# Interface changes in a nanobody designed against a DinB family protein

The target was a DinB family protein from Actinomycetes, possibly a single domain of it. The site combined a helical surface rich in histidine and aspartate with neighboring strands and loops.

Target sequence: MLARDDVAVRPAPAVWSPLEYACHVRDVFVVFADRATLMLTEDGPRFADWDQDAAAIAGRYWEQDPHRVAEELAEQGSHLSAVFAAVPPQSWARTGLRSNGSSFTVDSLGRYLLHDVVHHVADVSG

Starting nanobody (VHH): EVQLVESGGGLVQPGGSLRLSCAASGFTVSNYVMAWFRQAPGKEREFVAESFRGGMLNYGASVVGRFTMSRDDSKNTVYLQMNSLRAEDTAVYYCAAEGPLSPSDLPDYWGQGTLVTVSS

Computed backbone of the complex, before any changes:
Amino acid sequence: MLARDDVAVRPAPAVWSPLEYACHVRDVFVVFADRATLMLTEDGPRFADWDQDAAAIAGRYWEQDPHRVAEELAEQGSHLSAVFAAVPPQSWARTGLRSNGSSFTVDSLGRYLLHDVVHHVADVSG
Amino acid sequence: EVQLVESGGGLVQPGGSLRLSCAASGFTVSNYVMAWFRQAPGKEREFVAESFRGGMLNYGASVVGRFTMSRDDSKNTVYLQMNSLRAEDTAVYYCAAEGPLSPSDLPDYWGQGTLVTVSS
């Protein structure tokens, strides 16, 4: 996706370019690593909502360097994996509450992310 | 154009059952986190159930064990089976969809709602 000549070109005005989408996924990894860390360090934390459109604008995703974004995506993906790899056995049941009222355990968040990452790799590769 | 259309609401006695449907158009439900919320008169909106990509399910504490969410990808539809209904389950029930690969806790799309009244 990021190796293409047209990575910063939106296919439609309301549809993110490959570059913008890659920035989004990089930042999604950061948000979920932070949430997992909160669940491991605090009892039943309530997560702040994350506005992906505001983040894209504030981060000026359309202007970012595709090579640097590719590196950051790999780094943040590795960091997220490391957070879950370090979860002590007794901590998988620790909880966190989303702003919409639904909750995760560390276990269910990890399962959600694993499935979502697999689908994301398929989408980016296409 | 994205649409979510709920149906199946109605009047039911305590202990009864209802099955709500949410037909989606303009997107594919299997690519989205699908959810049910409800809002009783004068109350804040309450999370009821969600179905993540890959089939993992999550339920609100007030409904766990009584409600079951499911999908039918061939009909692009999600369902909420509501059993052992109680008066406090009276609410407008909303179907909602949260975009793929999004940590946003606010759903991108909402249905119009369907009224469920549980009354003796």
């Amino acid at each position: 996706m990021l190796a293409r000549d047209d990575v910063a070109v939106r296919p439609a005005p309301a549809v993110w370019s490959p570059l913008e989408y890659a920035c989004h996924v990089r930042d999604v990894f950061v948000v979920f690593a932070d949430r997992a860390t909160l669940m491991l360090t605090e009892d039943g934390p309530r997560f702040a909502d994350w506005d992906q459109d505001a983040a894209a604008i504030a981060g000026r995703y359309w202007e970012q360097d595709p090579h640097r974004v590719a590196e950051e995506l790999a780094e943040q993906g590795s960091h997220l994996s490391a957070v879950f790899a370090a979860v002590p056995p007794q901590s998988w049941a620790r909880t966190g509450l989303r702003s919409n009222g639904s909750s995760f355990t560390v276990d269910s968040l990890g399962r959600y992310l694993l499935h979502d990452v697999v689908h994301h790799v398929a989408d980016v590769s296409g | 154009e994205v649409q979510l259309v709920e149906s199946g609401g109605g009047l039911v006695q305590p202990g009864g059952s209802l099955r709500l449907s949410c037909a989606a158009s303009g997107f594919t439900v299997s690519n989205y986190v699908m959810a049910w919320f409800r809002q009783a008169p004068g109350k804040e909106r309450e999370f009821v159930a969600e179905s993540f990509r890959g089939g993992m399910l999550n339920y609100g504490a007030s409904v766990v064990g009584r409600f079951t969410m499911s999908r039918d990808d061939s009909k692009n539809t999600v369902y909420l089976q509501m059993n052992s209904l109680r008066a406090e389950d009276t609410a407008v029930y909303y179907c909602a969809a949260e975009g793929p690969l999004s940590p946003s806790d606010l759903p991108d799309y909402w249905g119009q709602g369907t009224l469920v009244t549980v009354s003796s």

All structures and effects on binding were computed, not measured, with each outcome reflecting how a predicted interface was rated. Residues were numbered sequentially along each chain, without an antibody numbering scheme.

In the starting model, binder framework residues Phe37 and Phe47 rested on the target's Asn100 to Ser102 segment. CDR2 spanned the adjoining strand and the helix bearing target Tyr112, while CDR3 reached toward target Val28, Asp49 and Trp50. Each mutant was built on and compared with the current lead, initially the starting design. Changes came in groups, so no outcome could be assigned to one alone.

## The target's Arg98 strand and neighboring loops

The mutant Glu98Gln, Asp105Ile and Leu106Phe was strongly disfavored by the calculation. Binder Glu98 had formed a salt bridge with target Arg98, and binder Asp105 had hydrogen-bonded to target Ser99 and, through its backbone, to target Asp49 and Asn100. Binder Leu106 had no consistent partner. The mutant could not be placed reliably, but isoleucine may have suited these polar loops poorly.

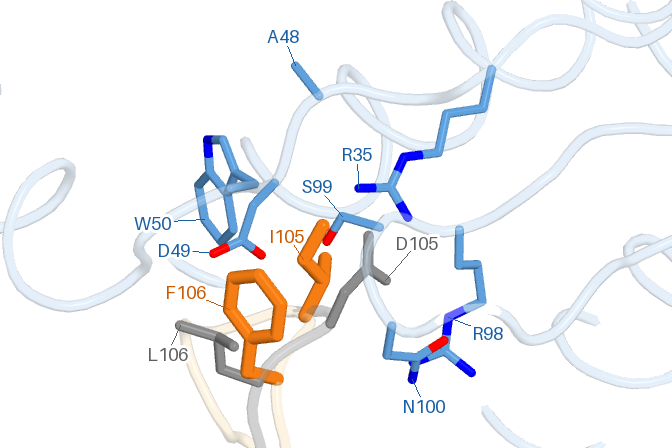
Asp105Ile and Leu106Phe overlaid on the earlier pose, with old side chains gray, new ones orange, and target residues, including Asp49 and Ser99, blue. In every panel, a dashed line is a polar contact in that particular model; some don't hold up in repeat predictions, and the text doesn't count them.

With Glu50Ser, Phe52Ile and Asp105Ser, predicted affinity fell sharply. Binder Glu50 had paired with target Arg98 and hydrogen-bonded to target Ser102, while binder Phe52 lay against target Phe104 and Tyr112. No dependable complex emerged, possibly because negative charge and aromatic packing were removed together.

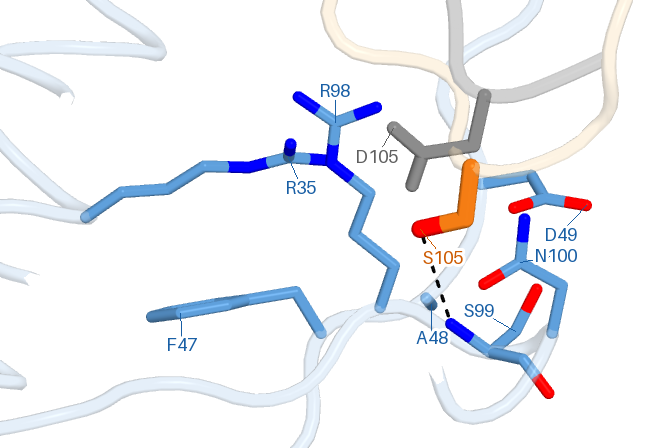
Asp105Ser beside target Arg35, Asp49, Arg98 and Ser99.

Phe52Arg, Ser102Gln and Asp105Tyr together ranked far worse. Binder Ser102 had only grazed target Gln52 and Tyr112. The other changes put a charge where a ring had met target aromatics, and a bulky ring where aspartate had met target Ser99. Either could have been a mismatch, although the new binding geometry was uncertain.

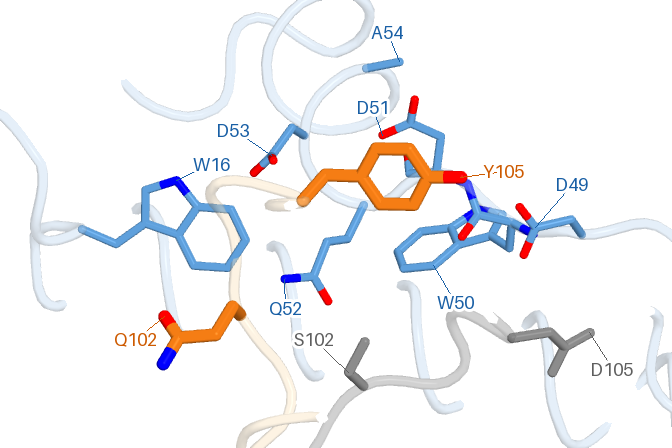
Asp105Tyr and Ser102Gln overlaid on the earlier pose, with target Asp49, Trp50 and Gln52.

A mutant carrying Gly54Ala, Ser102Arg, Ser104Thr and Asp105Ser came out far behind in the prediction. Binder Gly54 had made only glancing contact with target His115, whereas the backbone of binder Ser104 had hydrogen-bonded to target Arg98. Altering several closely spaced CDR3 residues may have disturbed the loop's shape, but there was no trustworthy pose to confirm this.

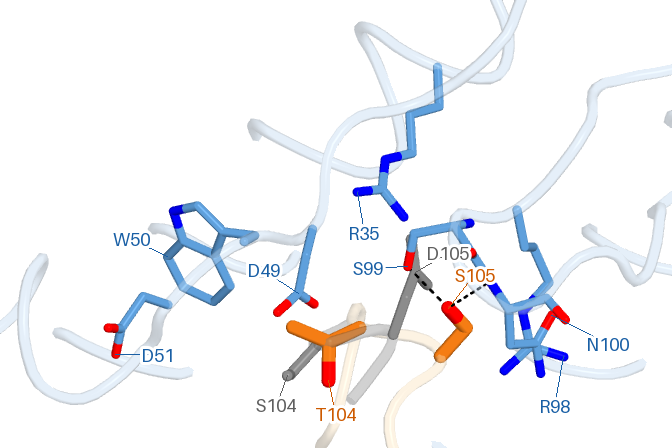
Asp105Ser and Ser104Thr near target Asp49, Trp50 and Arg98.

The combination of Met56Ile, Glu98Gln and Asp105Gln was expected to be a much weaker binder. Binder Met56 had leaned on target Ser108 and Arg111, a surface that branched isoleucine might follow less easily. The glutamines kept polarity but removed negative charge near target Arg98. The mutant's own contacts could not be established.

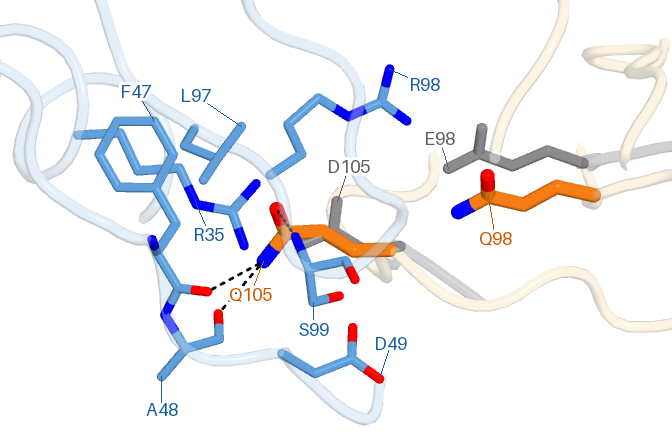
Asp105Gln and Glu98Gln with target Arg35, Arg98 and Ser99.

Predicted affinity also dropped steeply for Asn58Phe, Ser104Thr and Leu106Phe. Binder Asn58 had hydrogen-bonded to the backbone of target Ser103, which a phenylalanine side chain cannot do. The binder's placement became uncertain even with its acidic residues intact, suggesting that this bond, or the fit of the CDR3 side chains, also mattered.

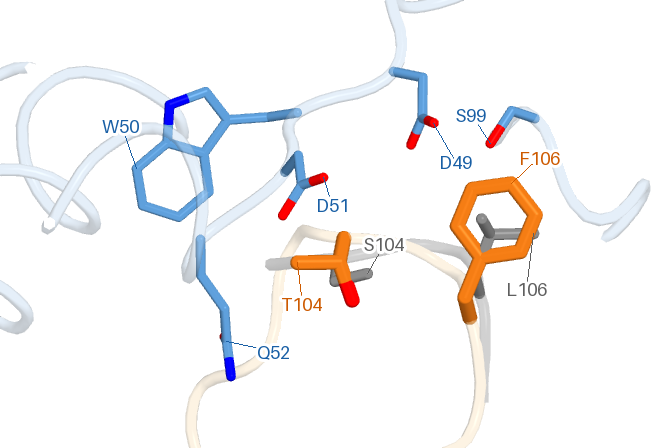
Ser104Thr and Leu106Phe beside target Asp49, Trp50 and Asp51.

Ser102Gly, Ser104Lys and Asp105Gln ranked worse than the current lead. This stretch of the binder had contacted target Arg98, Ser99 and Asp49, and no reliable arrangement replaced it. Glycine may have loosened the loop, while adding lysine and removing aspartate made it more positive beside a target arginine.

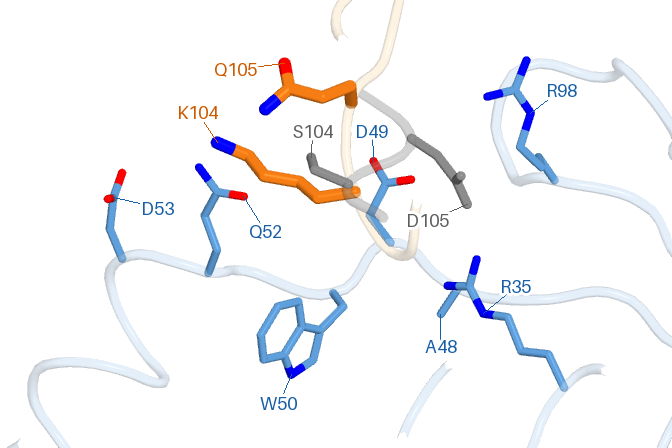
Asp105Gln and Ser104Lys among target Arg35, Asp49, Gln52 and Arg98.

For Val33Ile, Glu50Ala, Ser102Phe and Ser104Gly, the calculation was strongly unfavorable. Binder Val33, in CDR1, and binder Ser102 had only brushed target Tyr112. Alanine could not reproduce the salt bridge from binder Glu50 to target Arg98, a plausible cost, though the complex was too uncertain to interpret. The starting design remained the current lead.

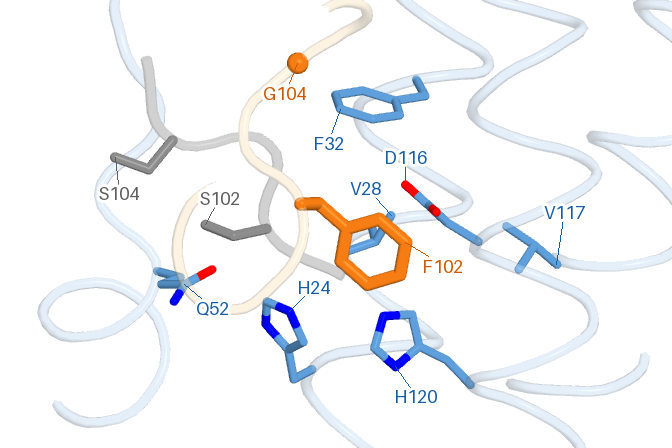
Ser102Phe and Ser104Gly with target His24, Val28, Gln52 and Asp116.

## CDR2 and the target's His115 to Asp123 helical face

The mutant Arg53Val, Gly54Tyr and Asp108Lys came out ahead in the prediction. Binder Arg53 had formed a salt bridge with target Asp116 and a hydrogen bond to target His119, whereas valine scarcely reached Asp116. Binder Tyr54, however, lay against target His115 and His119 and hydrogen-bonded to the latter. A ring with a polar tip plausibly suited these histidines, covering surface that glycine could not. Binder position 108 had no stable contact before or after.

Elsewhere, binder Ser104 gained a hydrogen bond to the backbone of target Trp50, and binder Asp105 lost its backbone bond to target Asn100. All three changes were carried forward in the new current lead.

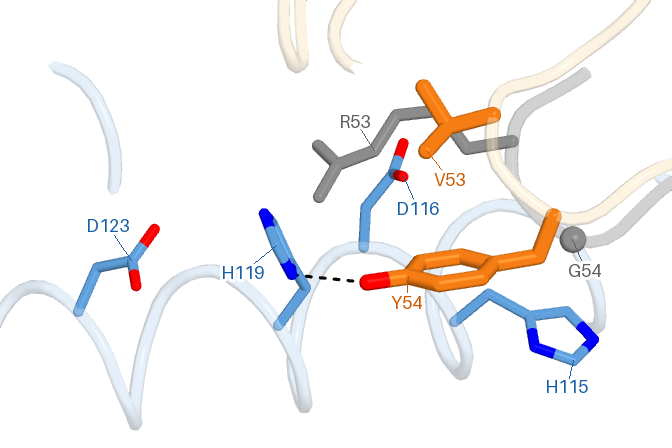
Arg53Val and Gly54Tyr beside target His115, Asp116, His119 and Asp123.

Introducing Glu50Asp, Tyr54Leu, Met56Asn and Asn58Tyr lowered predicted affinity greatly, and no credible pose was obtained. The shorter aspartate may have reached target Arg98 less well, and leucine lacked the hydroxyl available for bonding to target His119. Asparagine also put a small polar group where binder Met56 had covered target Ser108 and Tyr112, while tyrosine replaced the amide bonded to target Ser103.

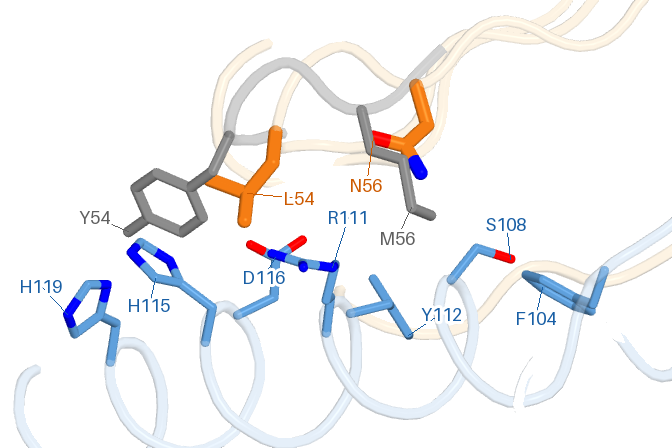
Tyr54Leu and Met56Asn with target Ser108, Tyr112, His115 and His119.

## The target's Val28 and Trp50 patch and its polar surroundings

Pro103Leu, Leu106Pro and Lys108Asp gave a mutant that ranked far worse. Binder Pro103 had nestled against target Val28, Val31, Phe32 and Trp50, with its backbone bonded to target Arg35. Binder Leu106 had only skimmed target Asp49, and binder Lys108 had no regular partner. Removing one proline and adding another may have reshaped CDR3, but the new interface was unresolved.

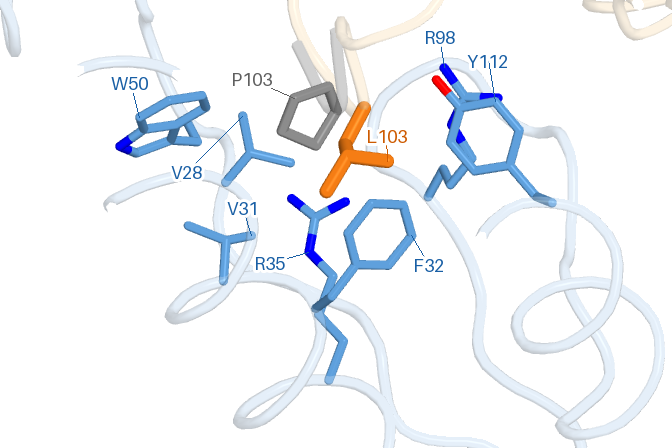
Pro103Leu among target Val28, Val31, Phe32 and Trp50.

Ser102Met, Asp105Met and Leu106Lys were heavily disfavored as a set. In the current lead, binder Ser102 hydrogen-bonded to target Gln52 and, through its backbone, to target Tyr112. Binder Asp105 now formed salt bridges with target Arg35 and Arg98. Methionine could supply neither the hydroxyl nor the charge, which may explain why no convincing complex was modelled.

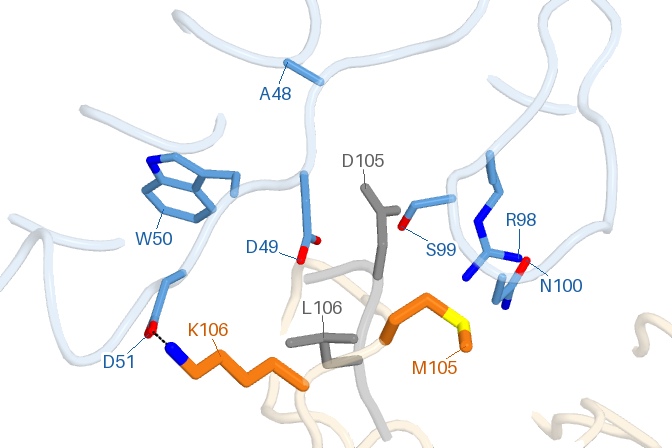
Asp105Met and Leu106Lys near target Asp49, Asp51, Arg98 and Ser99.

With Val33Trp, Phe52Glu, Leu101Tyr and Ser104Gly, the design was expected to bind much more weakly. Binder Trp33 gained packing against target Tyr112, but Glu52 lost the phenylalanine's contact with target Phe104 and, although bonded to target His115, sat near the like charge of target Asp116. Binder residue 101 stayed on target His120 while exchanging target His24 and Asp116 for Trp16 and Tyr21. Binder Gly104 lost the serine's hydrogen bonds to target Trp50 and Arg98. Repulsion and lost bonds may have outweighed the added aromatic contacts.

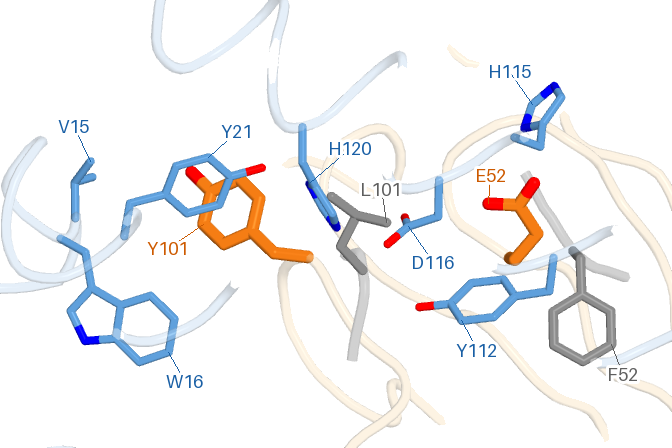
Leu101Tyr and Phe52Glu with target Trp16, Tyr21, Tyr112, Asp116 and His120.

The mutant Asn31Arg, Phe52Ile, Val53Tyr and Asp105Glu finished far behind in the prediction. Binder Arg31 gained a salt bridge to target Asp123, Tyr53 reached target His115, Ile52 still met target Phe104 and Tyr112, and Glu105 kept the bridges to target Arg35 and Arg98. However, binder Tyr54 no longer rested on target His119, and binder Ser104 lost its backbone bond to target Arg98. Larger side chains may have displaced their neighbors, though the contacts did not fully explain so large a drop.

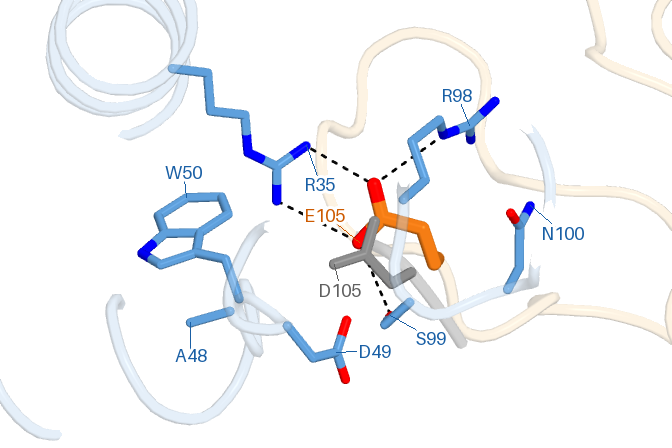
Asp105Glu beside target Arg35, Asp49, Arg98 and Asn100.

With Glu98Leu, Leu101Gln, Ser102Asp and Pro103Ile, predicted affinity rose sharply. Binder Ile103 kept the proline's contacts with target Val28 and Trp50, gave up those with Val31, Phe32 and Arg35, and added target His24 and a backbone hydrogen bond to target Gln52. Binder Gln101 left target His24 and Asp116, bonded through its backbone to target Gln52 and His120, and touched target Val124. Binder Asp102 lay against Gln52 of the target, despite the nearby target Asp53. Binder Leu98 made no lasting contact, so the former salt bridge from that position was dispensable in this setting.

Binder Ser104 shifted from target Trp50 and Arg98 to target Asp51 and the Gln52 backbone. Binder Asp105 regained its bond to target Asn100, while binder Glu50 lost its bond to target Ser102. The gain plausibly came from CDR3 settling along the target's Trp50 to Gln52 segment. This mutant became the current lead, with all four changes retained.

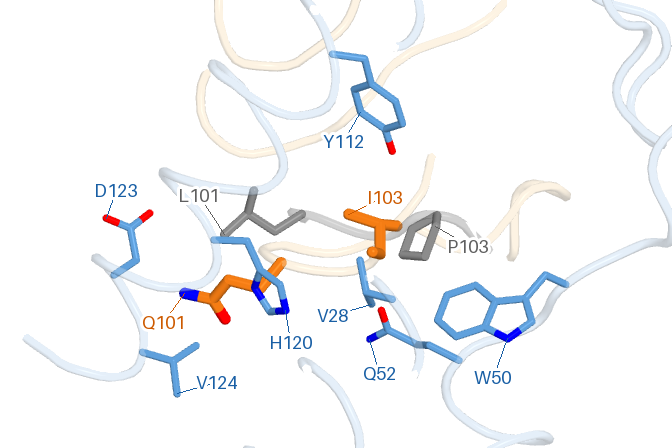
Pro103Ile and Leu101Gln, with the old binder overlaid on the new pose, near target Val28, Trp50, Gln52 and His120.

Val53Arg, Gln101Leu, Asp102Asn and Ile103Leu ranked far worse in combination. Binder Arg53 replaced a backbone bond to target Asp116 with a salt bridge, and Asn102 removed the like-charge pairing with target Asp53. Yet binder Leu101, now against target Tyr21 and His120, lacked the glutamine's backbone bonds, and Leu103 traded target His24 for Tyr112. Binder Tyr54 switched its hydrogen bond from target Asp123 to His119, binder Leu106 left target Asn100, and binder Lys108 lost a salt bridge to target Asp51. Better local charge matching apparently did not offset these wider losses.

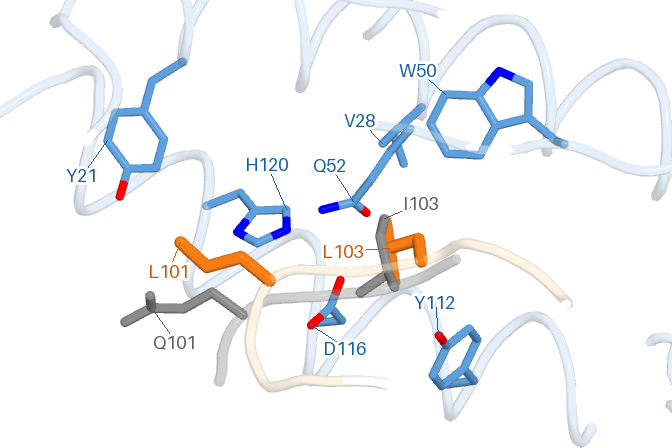
Ile103Leu and Gln101Leu with target Tyr21, Val28, Trp50, Tyr112 and His120.

The mutant Val53Ile, Asn58Glu, Asp105Trp and Leu106Phe was strongly disfavored by the calculation and had no well-defined placement. Binder Asp105 had linked target Arg35, Arg98 and the Trp50 backbone, while binder Leu106 rested on target Asp49 and Asn100. Adjacent aromatic residues probably fitted this polar region badly. The bonds from binder Val53 to target Asp116 and from binder Asn58 to target Ser103 may also have suffered.

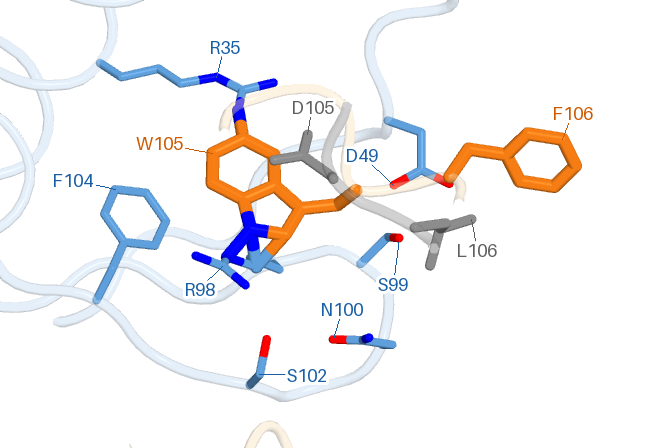
Asp105Trp and Leu106Phe near target Arg35, Asp49, Arg98 and Asn100.

## The interface as a whole

The best design overall carried Arg53Val, Gly54Tyr, Glu98Leu, Leu101Gln, Ser102Asp, Pro103Ile and Asp108Lys. It ranked far better than the starting nanobody, and its interface was predicted with confidence.

Final sequence: EVQLVESGGGLVQPGGSLRLSCAASGFTVSNYVMAWFRQAPGKEREFVAESFVYGMLNYGASVVGRFTMSRDDSKNTVYLQMNSLRAEDTAVYYCAALGPQDISDLPKYWGQGTLVTVSS

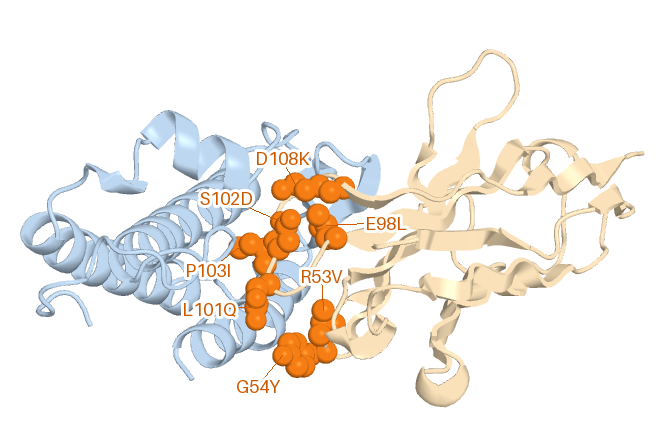
The final complex, with the target pale blue, the binder pale orange and side chains that differ from the start shown as orange spheres.

The predictions favored a CDR3 that followed target Trp50 to Gln52 through backbone hydrogen bonds and placed a hydrophobic side chain, binder Ile103, against target His24, Val28 and Trp50. Binder Gln101, Asp102 and a small polar Ser104 accompanied that fit. Charge matching came from binder Asp105 at target Arg35 and Arg98, binder Glu50 at target Arg98, and binder Lys108 at target Asp51 and Asp53.

In CDR2, the favored pattern put aromatic Phe52 and flexible Met56 on target Phe104 and Tyr112, Tyr54 against target His119 with a bond to target Asp123, and the Asn58 amide on the backbone of target Ser103. Binder framework residues Phe37 and Phe47 covered target Asn100 to Ser102.

Every mutant that replaced binder Glu50, Phe52, Met56, Asn58, Ser104, Asp105 or Leu106 was disfavored, although always alongside other changes. The predictions thus argued against removing the charge at binder position 105, enlarging positions 104 to 106, or giving up the ring at position 52. They favored preserving the fit of the loops over adding a salt bridge at the expense of neighboring contacts.